Mutating a minibinder against a bacterial uracil-DNA glycosylase-like domain-containing protein

Target sequence: MLLPTESECRNFDDKWASFLSSDKTNKNIFKLRKHVLEYESEQLIPIKRDKRPPLLLILGNPASHSVKEGMFFSFEGNKKEHRFWTRILKPAGVLNLSYDSNLPVKKLNEQRKKQLLALDYESPFRIGLCVFITIPSAPGGKWGGVAGVQKLIGIRALRLLEIGETKRIQLCVKKFIGTNGKVVVFQKNAWNALRSSKDPEYKLALAKDGKLKGRLKEMTKIPLLGVPPTRLAGPCSKILRQLVEE

Starting binder sequence: MTVEELLEELLEVLIEIRKAARKSGDEEAVDVLDIAIQSVVTAMTINRNKDALGGPETGLTPPLDDDD

Modelled complex:
Amino acid sequence: MLLPTESECRNFDDKWASFLSSDKTNKNIFKLRKHVLEYESEQLIPIKRDKRPPLLLILGNPASHSVKEGMFFSFEGNKKEHRFWTRILKPAGVLNLSYDSNLPVKKLNEQRKKQLLALDYESPFRIGLCVFITIPSAPGGKWGGVAGVQKLIGIRALRLLEIGETKRIQLCVKKFIGTNGKVVVFQKNAWNALRSSKDPEYKLALAKDGKLKGRLKEMTKIPLLGVPPTRLAGPCSKILRQLVEE
Amino acid sequence: MTVEELLEELLEVLIEIRKAARKSGDEEAVDVLDIAIQSVVTAMTINRNKDALGGPETGLTPPLDDDD
Repeated sequence: MLLPTESECRNFDDKWASFLSSDKTNKNIFKLRKHVLEYESEQLIPIKRDKRPPLLLILGNPASHSVKEGMFFSFEGNKKEHRFWTRILKPAGVLNLSYDSNLPVKKLNEQRKKQLLALDYESPFRIGLCVFITIPSAPGGKWGGVAGVQKLIGIRALRLLEIGETKRIQLCVKKFIGTNGKVVVFQKNAWNALRSSKDPEYKLALAKDGKLKGRLKEMTKIPLLGVPPTRLAGPCSKILRQLVEE
Repeated sequence: MTVEELLEELLEVLIEIRKAARKSGDEEAVDVLDIAIQSVVTAMTINRNKDALGGPETGLTPPLDDDD
């Protein structure tokens, strides 16, 4: 929630124009309503079940182009698979997905979404994917990540949003995980909001050493693991490999 | 009326009450109303997504207030 002064209102209008233009898909996924900003987001939490233990992977916020494609870490025009799949999840043994490189990009993303929802993949886990902050942004630049969302809406509005996002995640965990599963968090704000009060605040050094471990806030039977961010693919994959080897 | 329509009306009422509280300088009331407004926005988001089956989700952010 924003409580703008006159100066903050002018500043937001300029920020909003810059944010919208940072990725051409933003005009298709955002609507500024009278009192709220509406947007499309992403979540891939399969309803289908099997005997594999559930693992919920929580990212920071979605990339605008991935929201448009309907697939986390989507294939783009060059048809290259994102490092999340090739350098993090696959080498860790968490999730190995195949694809037909002859398909157009739209069909590649549709196929992958279908595989994930149908549990049609090689993994020791039943995989769920979601984000902590649902507001998408253009990756890699001024507006990248949760920090970019903070620049757009301000710290006060972000903290209020985090309260609602925490509740949403807790409901998702109750529905998806039950009693015998784990949650992995790839982002600082997500860890700090979701951890129990007994757990340490996010520190990259702890995440790199596999020591950022705790329990989910208000659901302390659910283990919570903090890992390095996805841009640090090697360190991130190393900690996830330890999870598979348990 | 639908649940969404009722929540939208409640949201507008809460925003007007917050405007009045801000004009009177009641900062404590404004803070409590911010939490209430966020709770309504969260309820709207949950209601919109209750039938979602693991696909893309619609999200909402707290209201942009232009009454200053």

All structures and binding effects described here were predicted by computation, not measured.

Trial 1. The starting binder, the first baseline, received R to G at position 48 and G to Q at position 59. R48, on its second helix, formed a salt bridge with target E38 but lay near the like-charged target R33. Strand residue G59 shared a backbone hydrogen bond with target Y39. The variant probably bound far worse and was dropped. It could not be placed reliably on the target, perhaps because the salt bridge was gone or a side chain at 59 crowded the strand.

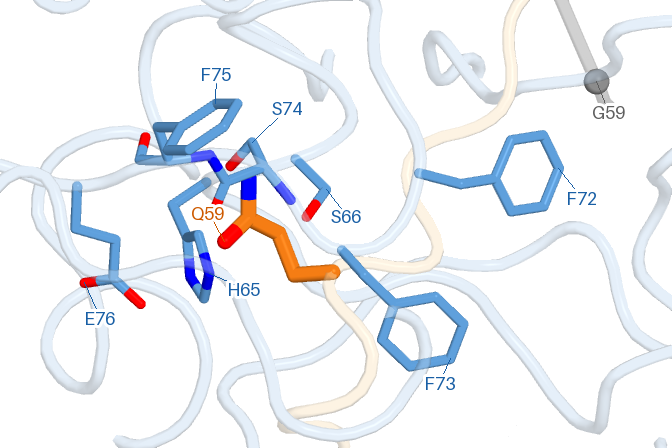
G to Q at binder position 59, overlaid on the earlier pose near target S66, F72 and S74, with the old side chain gray, the new one orange and target residues blue. The close-ups each come from a single predicted structure, whose polar contacts are dashed; the text follows the consensus of the predictions, so the two can differ.

Trial 2. The second helix received D to E at position 31 and D to Y at position 34. Both aspartates formed salt bridges with target R156, and D34 also touched target L160. The predictions suggested that these mutations weakened binding, so the baseline stayed. No dependable pose emerged, but tyrosine could not have supplied the negative charge that suited R156.

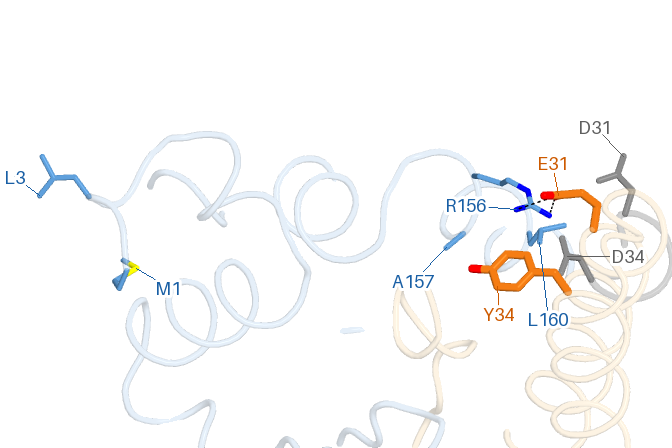
D to E at binder position 31 and D to Y at 34, with target R156, A157 and L160.

Trial 3. The mutations were R to D at position 48, the partner of target E38, and P to T at position 63, a loop residue resting on target H35 and V36. Once they were introduced, the design became a weaker binder in the model and was set aside. Its placement was uncertain. Aspartate may have repelled E38, though the threonine could also have contributed.

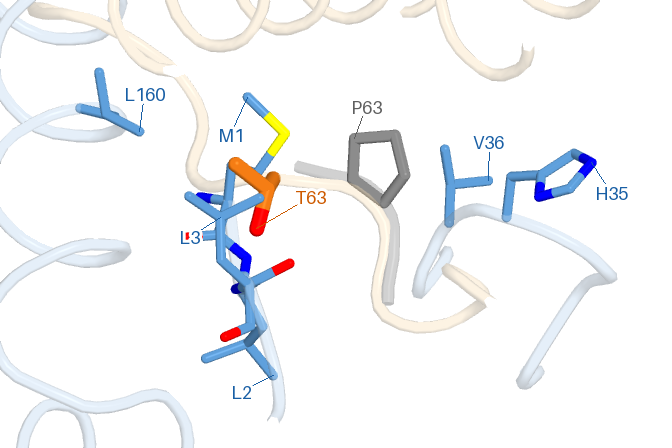
P to T at binder position 63, overlaid on the earlier pose near target H35 and V36.

Trial 4. This trial paired R to P at position 22, a first-helix site without lasting target contact, with E to N at position 57. Loop residue E57 made a backbone hydrogen bond to target S41 and leaned on target Q43. Predicted binding was on par with the baseline, which was retained. N57 preserved those contacts and also packed against S41, suggesting that the negative charge was dispensable.

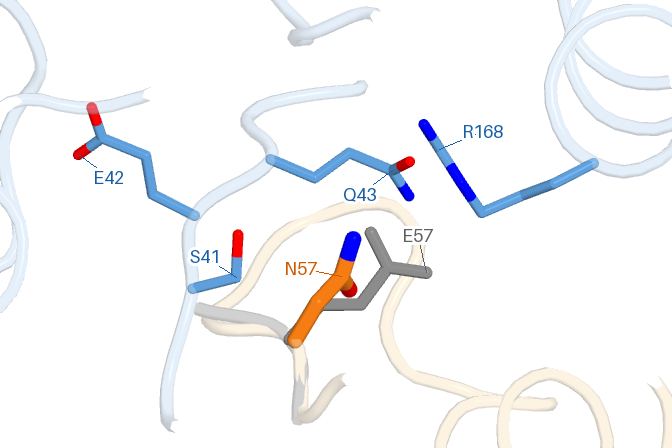
E to N at binder position 57, with target S41, Q43 and R168.

Trial 5. The binder received R to K at position 48 and G to E at position 59, the sites that met target E38 and Y39, respectively. This variant was predicted to be a much weaker binder than the baseline and was discarded. It had no trustworthy pose. Since lysine kept the positive charge, suspicion fell on the loss of glycine, shared with trial 1, although neither mutation was tested alone.

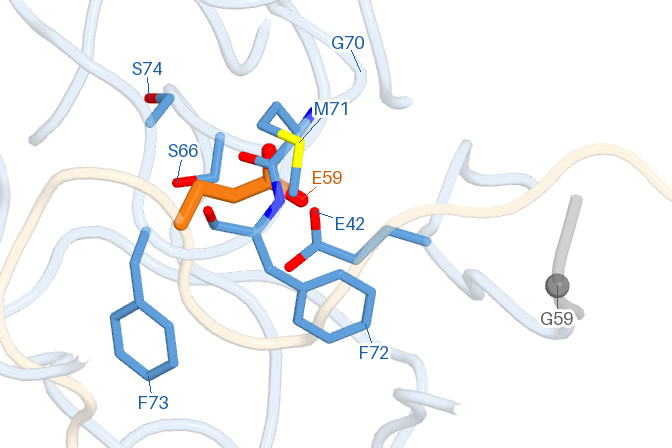
G to E at binder position 59, overlaid on the earlier pose near target S66, F72 and S74.

Trial 6. Here D to Q at position 31, which paired with target R156, accompanied D to H at position 66, a tail site with no regular partner. Compared with the baseline, they produced equivalent computed binding and were not kept. Q31 lost the salt bridge, H66 grazed target C9, and new contacts joined binder E8 to target R33 and binder T61 to target I135. The lost bridge was apparently minor or compensated.

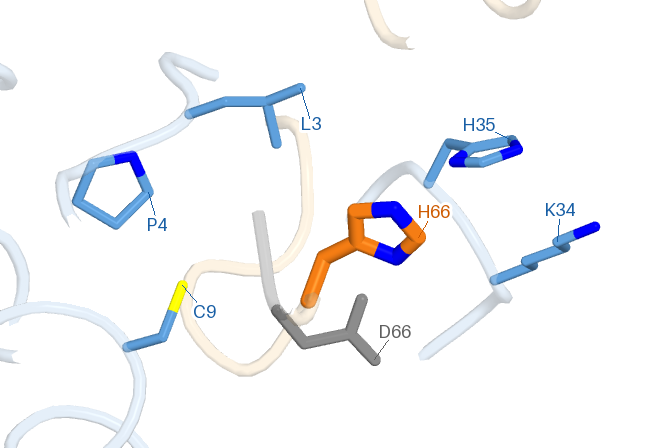
D to H at binder position 66, with target L3, P4 and C9.

Trial 7. The mutations were R to M at position 18 and L to M at position 33. R18, on the first helix, brushed target L2 and L3, while L33, on the second, made no consistent target contact. The variant probably bound much worse, and the baseline stood. No credible pose was found, and such sparse original contacts did not explain the loss.

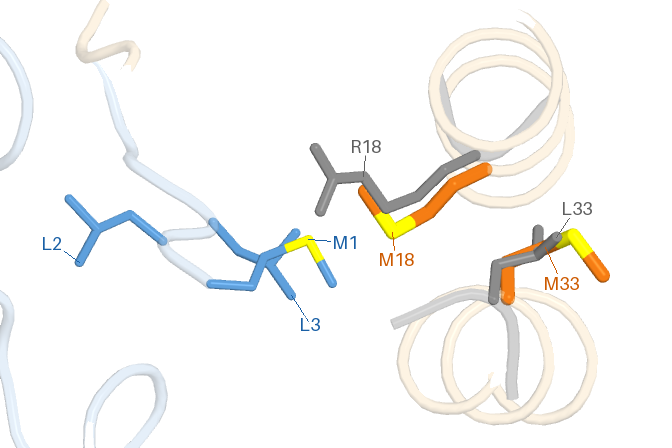
R to M at binder position 18 and L to M at 33, overlaid on the earlier pose with target M1, L2 and L3.

Trial 8. The binder received L to A at position 33, outside the interface, and L to A at position 64, a loop site against target F12. The model suggested that binding was essentially unchanged, and neither mutation was carried forward. The pose shifted, yet A64 still touched F12. Neither leucine seemed essential.

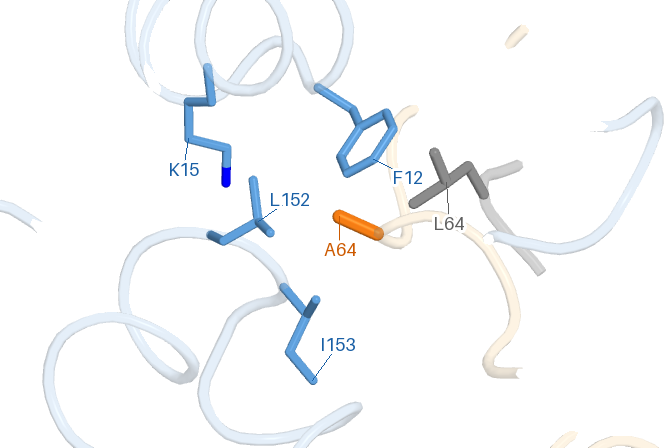
L to A at binder position 64, with the old binder overlaid on the new pose near target F12 and K15.

Trial 9. This trial combined L to A at position 53, a loop site against target I47, with T to D at position 61. Strand residue T61 packed on target L37 and bonded to its backbone. With these mutations, the design became a weaker predicted binder and was rejected. Its pose was unresolved. Less hydrophobic contact with I47, or a charge beside L37, could have been responsible.

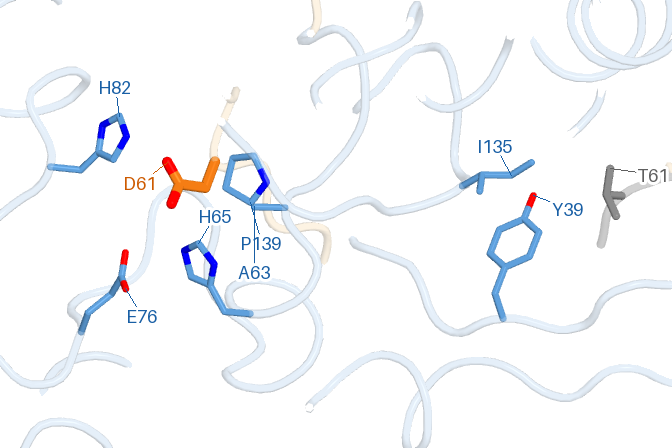
T to D at binder position 61, overlaid on the earlier pose near target Y39, H65 and I135.

Trial 10. The loop received L to F at position 53, which touched target I47, and E to W at position 57, which met target S41 and Q43. Computed binding was stronger than that of the baseline, and this variant replaced it. F53 stayed on I47. W57 kept the backbone bond to S41 and spread across target S41, Q43, T134 and R168. Binder G54 also gained a backbone hydrogen bond to target K113, and binder T58 reached target E38. The broad aromatic rings plausibly buried more surface, though their effects were not separated.

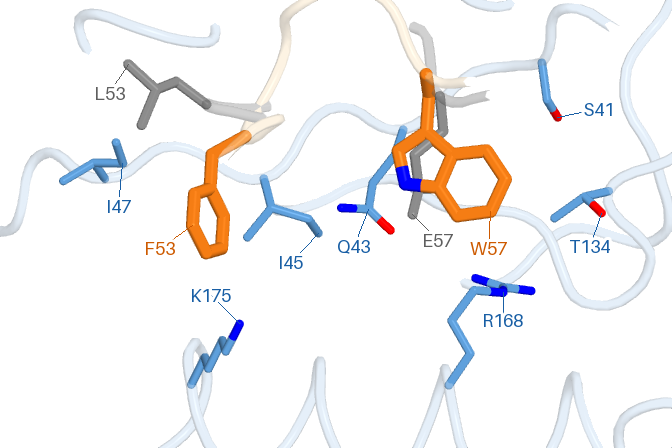
L to F at binder position 53 and E to W at 57, with target S41, Q43, I47, T134 and R168.

Trial 11. The mutations were E to V at position 12 and P to V at position 63. First-helix E12 formed a salt bridge with target K34 in this baseline, and both residues touched target H35. The variant was a stronger binder in the model and became the baseline. V12 only skimmed H35, and binder L64 left target F12. However, V63 nestled against target L32, H35, V36 and L37 and bonded to the H35 backbone. Valine supplied an amide hydrogen that proline lacked and, unlike threonine in trial 3, a wholly nonpolar side chain, which may together have helped.

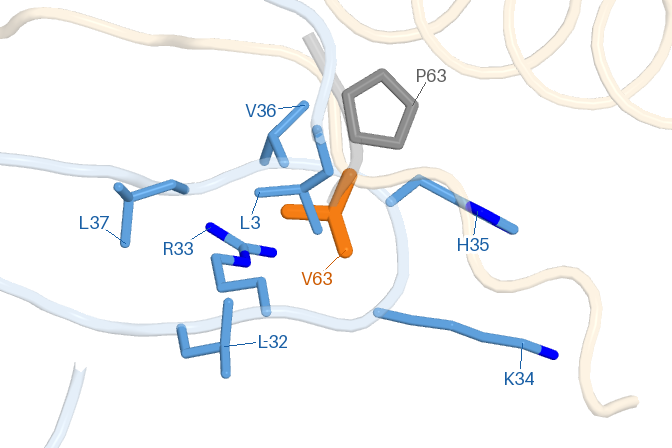
P to V at binder position 63, with target L32, H35, V36 and L37.

Trial 12. The binder received T to L at position 42, a second-helix site against target G164, and P to F at position 62, a strand site against target M1. Relative to the baseline, these produced far looser predicted binding and were abandoned. L42 contacted target K167 and R168 instead, while F62 scarcely reached target H35 and V36. Binder T58 lost target E38, and binder V63 lost target V36, suggesting that added bulk disturbed the strand's fit.

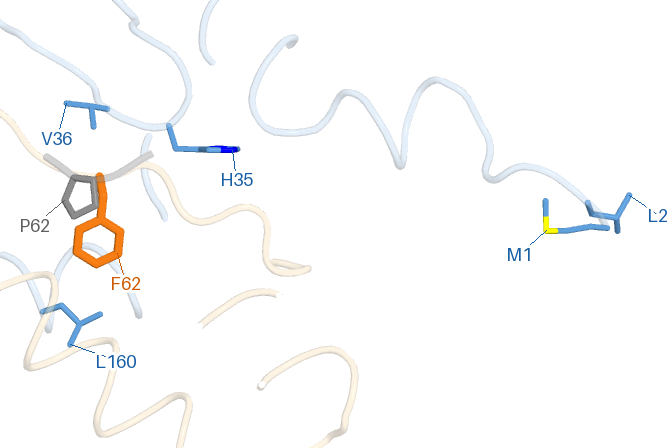
P to F at binder position 62, with target M1, H35 and V36.

Trial 13. This trial joined I to F at position 35, a second-helix site just touching target L160, with T to I at position 58, a strand site on target E38. The variant probably bound about equally, so the baseline remained. F35 packed against target L160 and I163, and I58 against target E38 and E40. The contacts did not show why extra packing brought no gain.

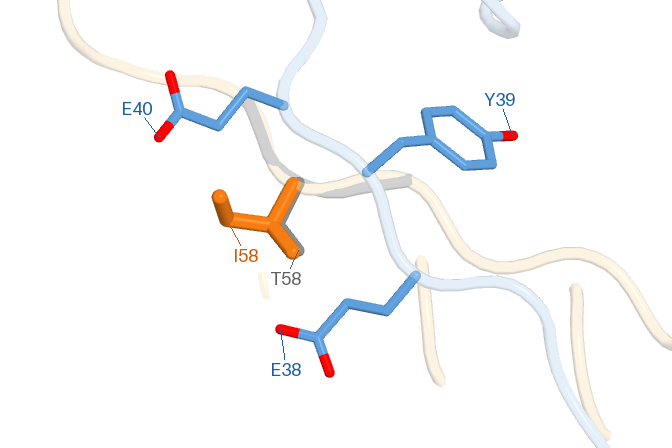
T to I at binder position 58, with target E38, Y39 and E40.

Trial 14. The mutations were G to A at position 54, whose backbone bonded to target K113, and T to L at position 61, which now touched target M1, L37 and Y39. The calculations suggested that binding stayed about the same, and neither was adopted. Both sites kept their backbone bonds. A54 added target L117, while L61 traded M1 for target I135, perhaps an even exchange.

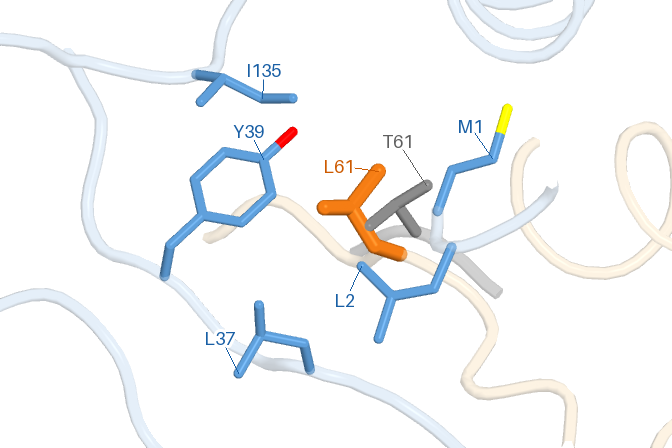
T to L at binder position 61, with target M1, L37, Y39 and I135.

Trial 15. The binder received T to F at position 61, beside target M1, L37 and Y39, and L to I at position 64, by then only brushing target L3. Once both were introduced, the design became a tighter predicted binder and took over as the baseline. F61 held the backbone bond to L37 and packed on target I135 and I153, while I64 settled on target L2. The ring may have filled a hydrophobic patch that leucine only partly reached and aspartate did not suit, though I64 could share the credit.

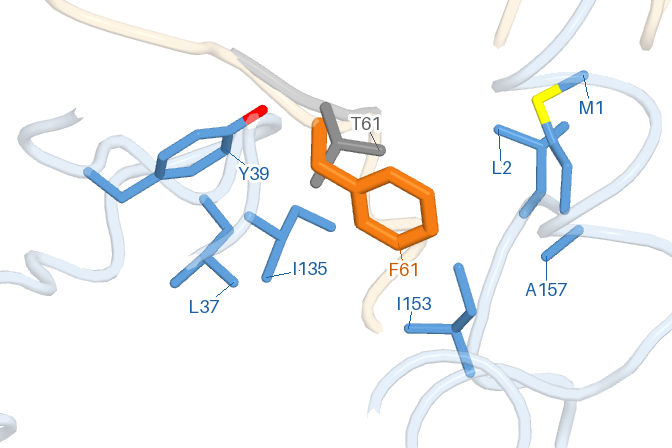
T to F at binder position 61, with target L37, I135 and I153.

The best design overall carried the mutations from trials 10, 11 and 15. It was predicted to bind far better than the starting binder, with a confidently modelled interface.

Final binder sequence: MTVEELLEELLVVLIEIRKAARKSGDEEAVDVLDIAIQSVVTAMTINRNKDAFGGPWTGLFPVIDDDD

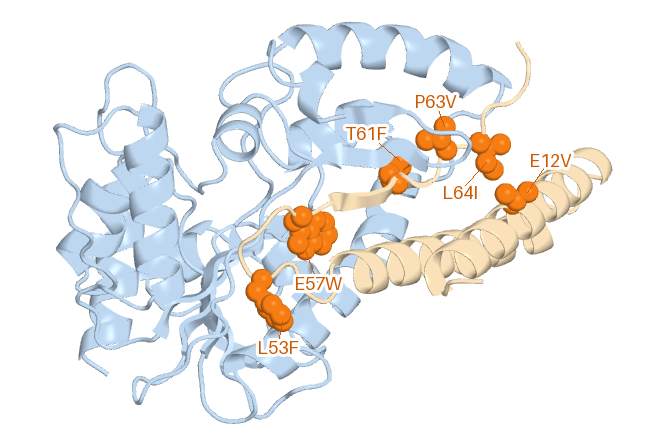
The whole final complex, with the target pale blue, the binder pale orange and side chains that differ from the start as orange spheres.

For this target, the predictions favored backbone hydrogen bonds from binder positions 57, 59, 61 and 63 to target S41, Y39, L37 and H35, respectively, reinforced by hydrophobic packing. They favored aromatic side chains at binder 53 against target I47, at 57 between target Q43 and R168, and at 61 against target I135 and I153. Branched nonpolar residues suited binder 63 and 64, beside target V36 and L2. On the helices, binder L11, V12 and I15 covered target H35, while binder D34 and R48 complemented the charges of target R156 and E38. The charge at binder 31 appeared more expendable.

The predictions disfavored replacing binder G59, placing acids at 48 or 61, shrinking 53, enlarging 42 and 62 together, and putting methionines at 18 and 33. Because all mutations came in pairs, these preferences remained inferences about the individual positions.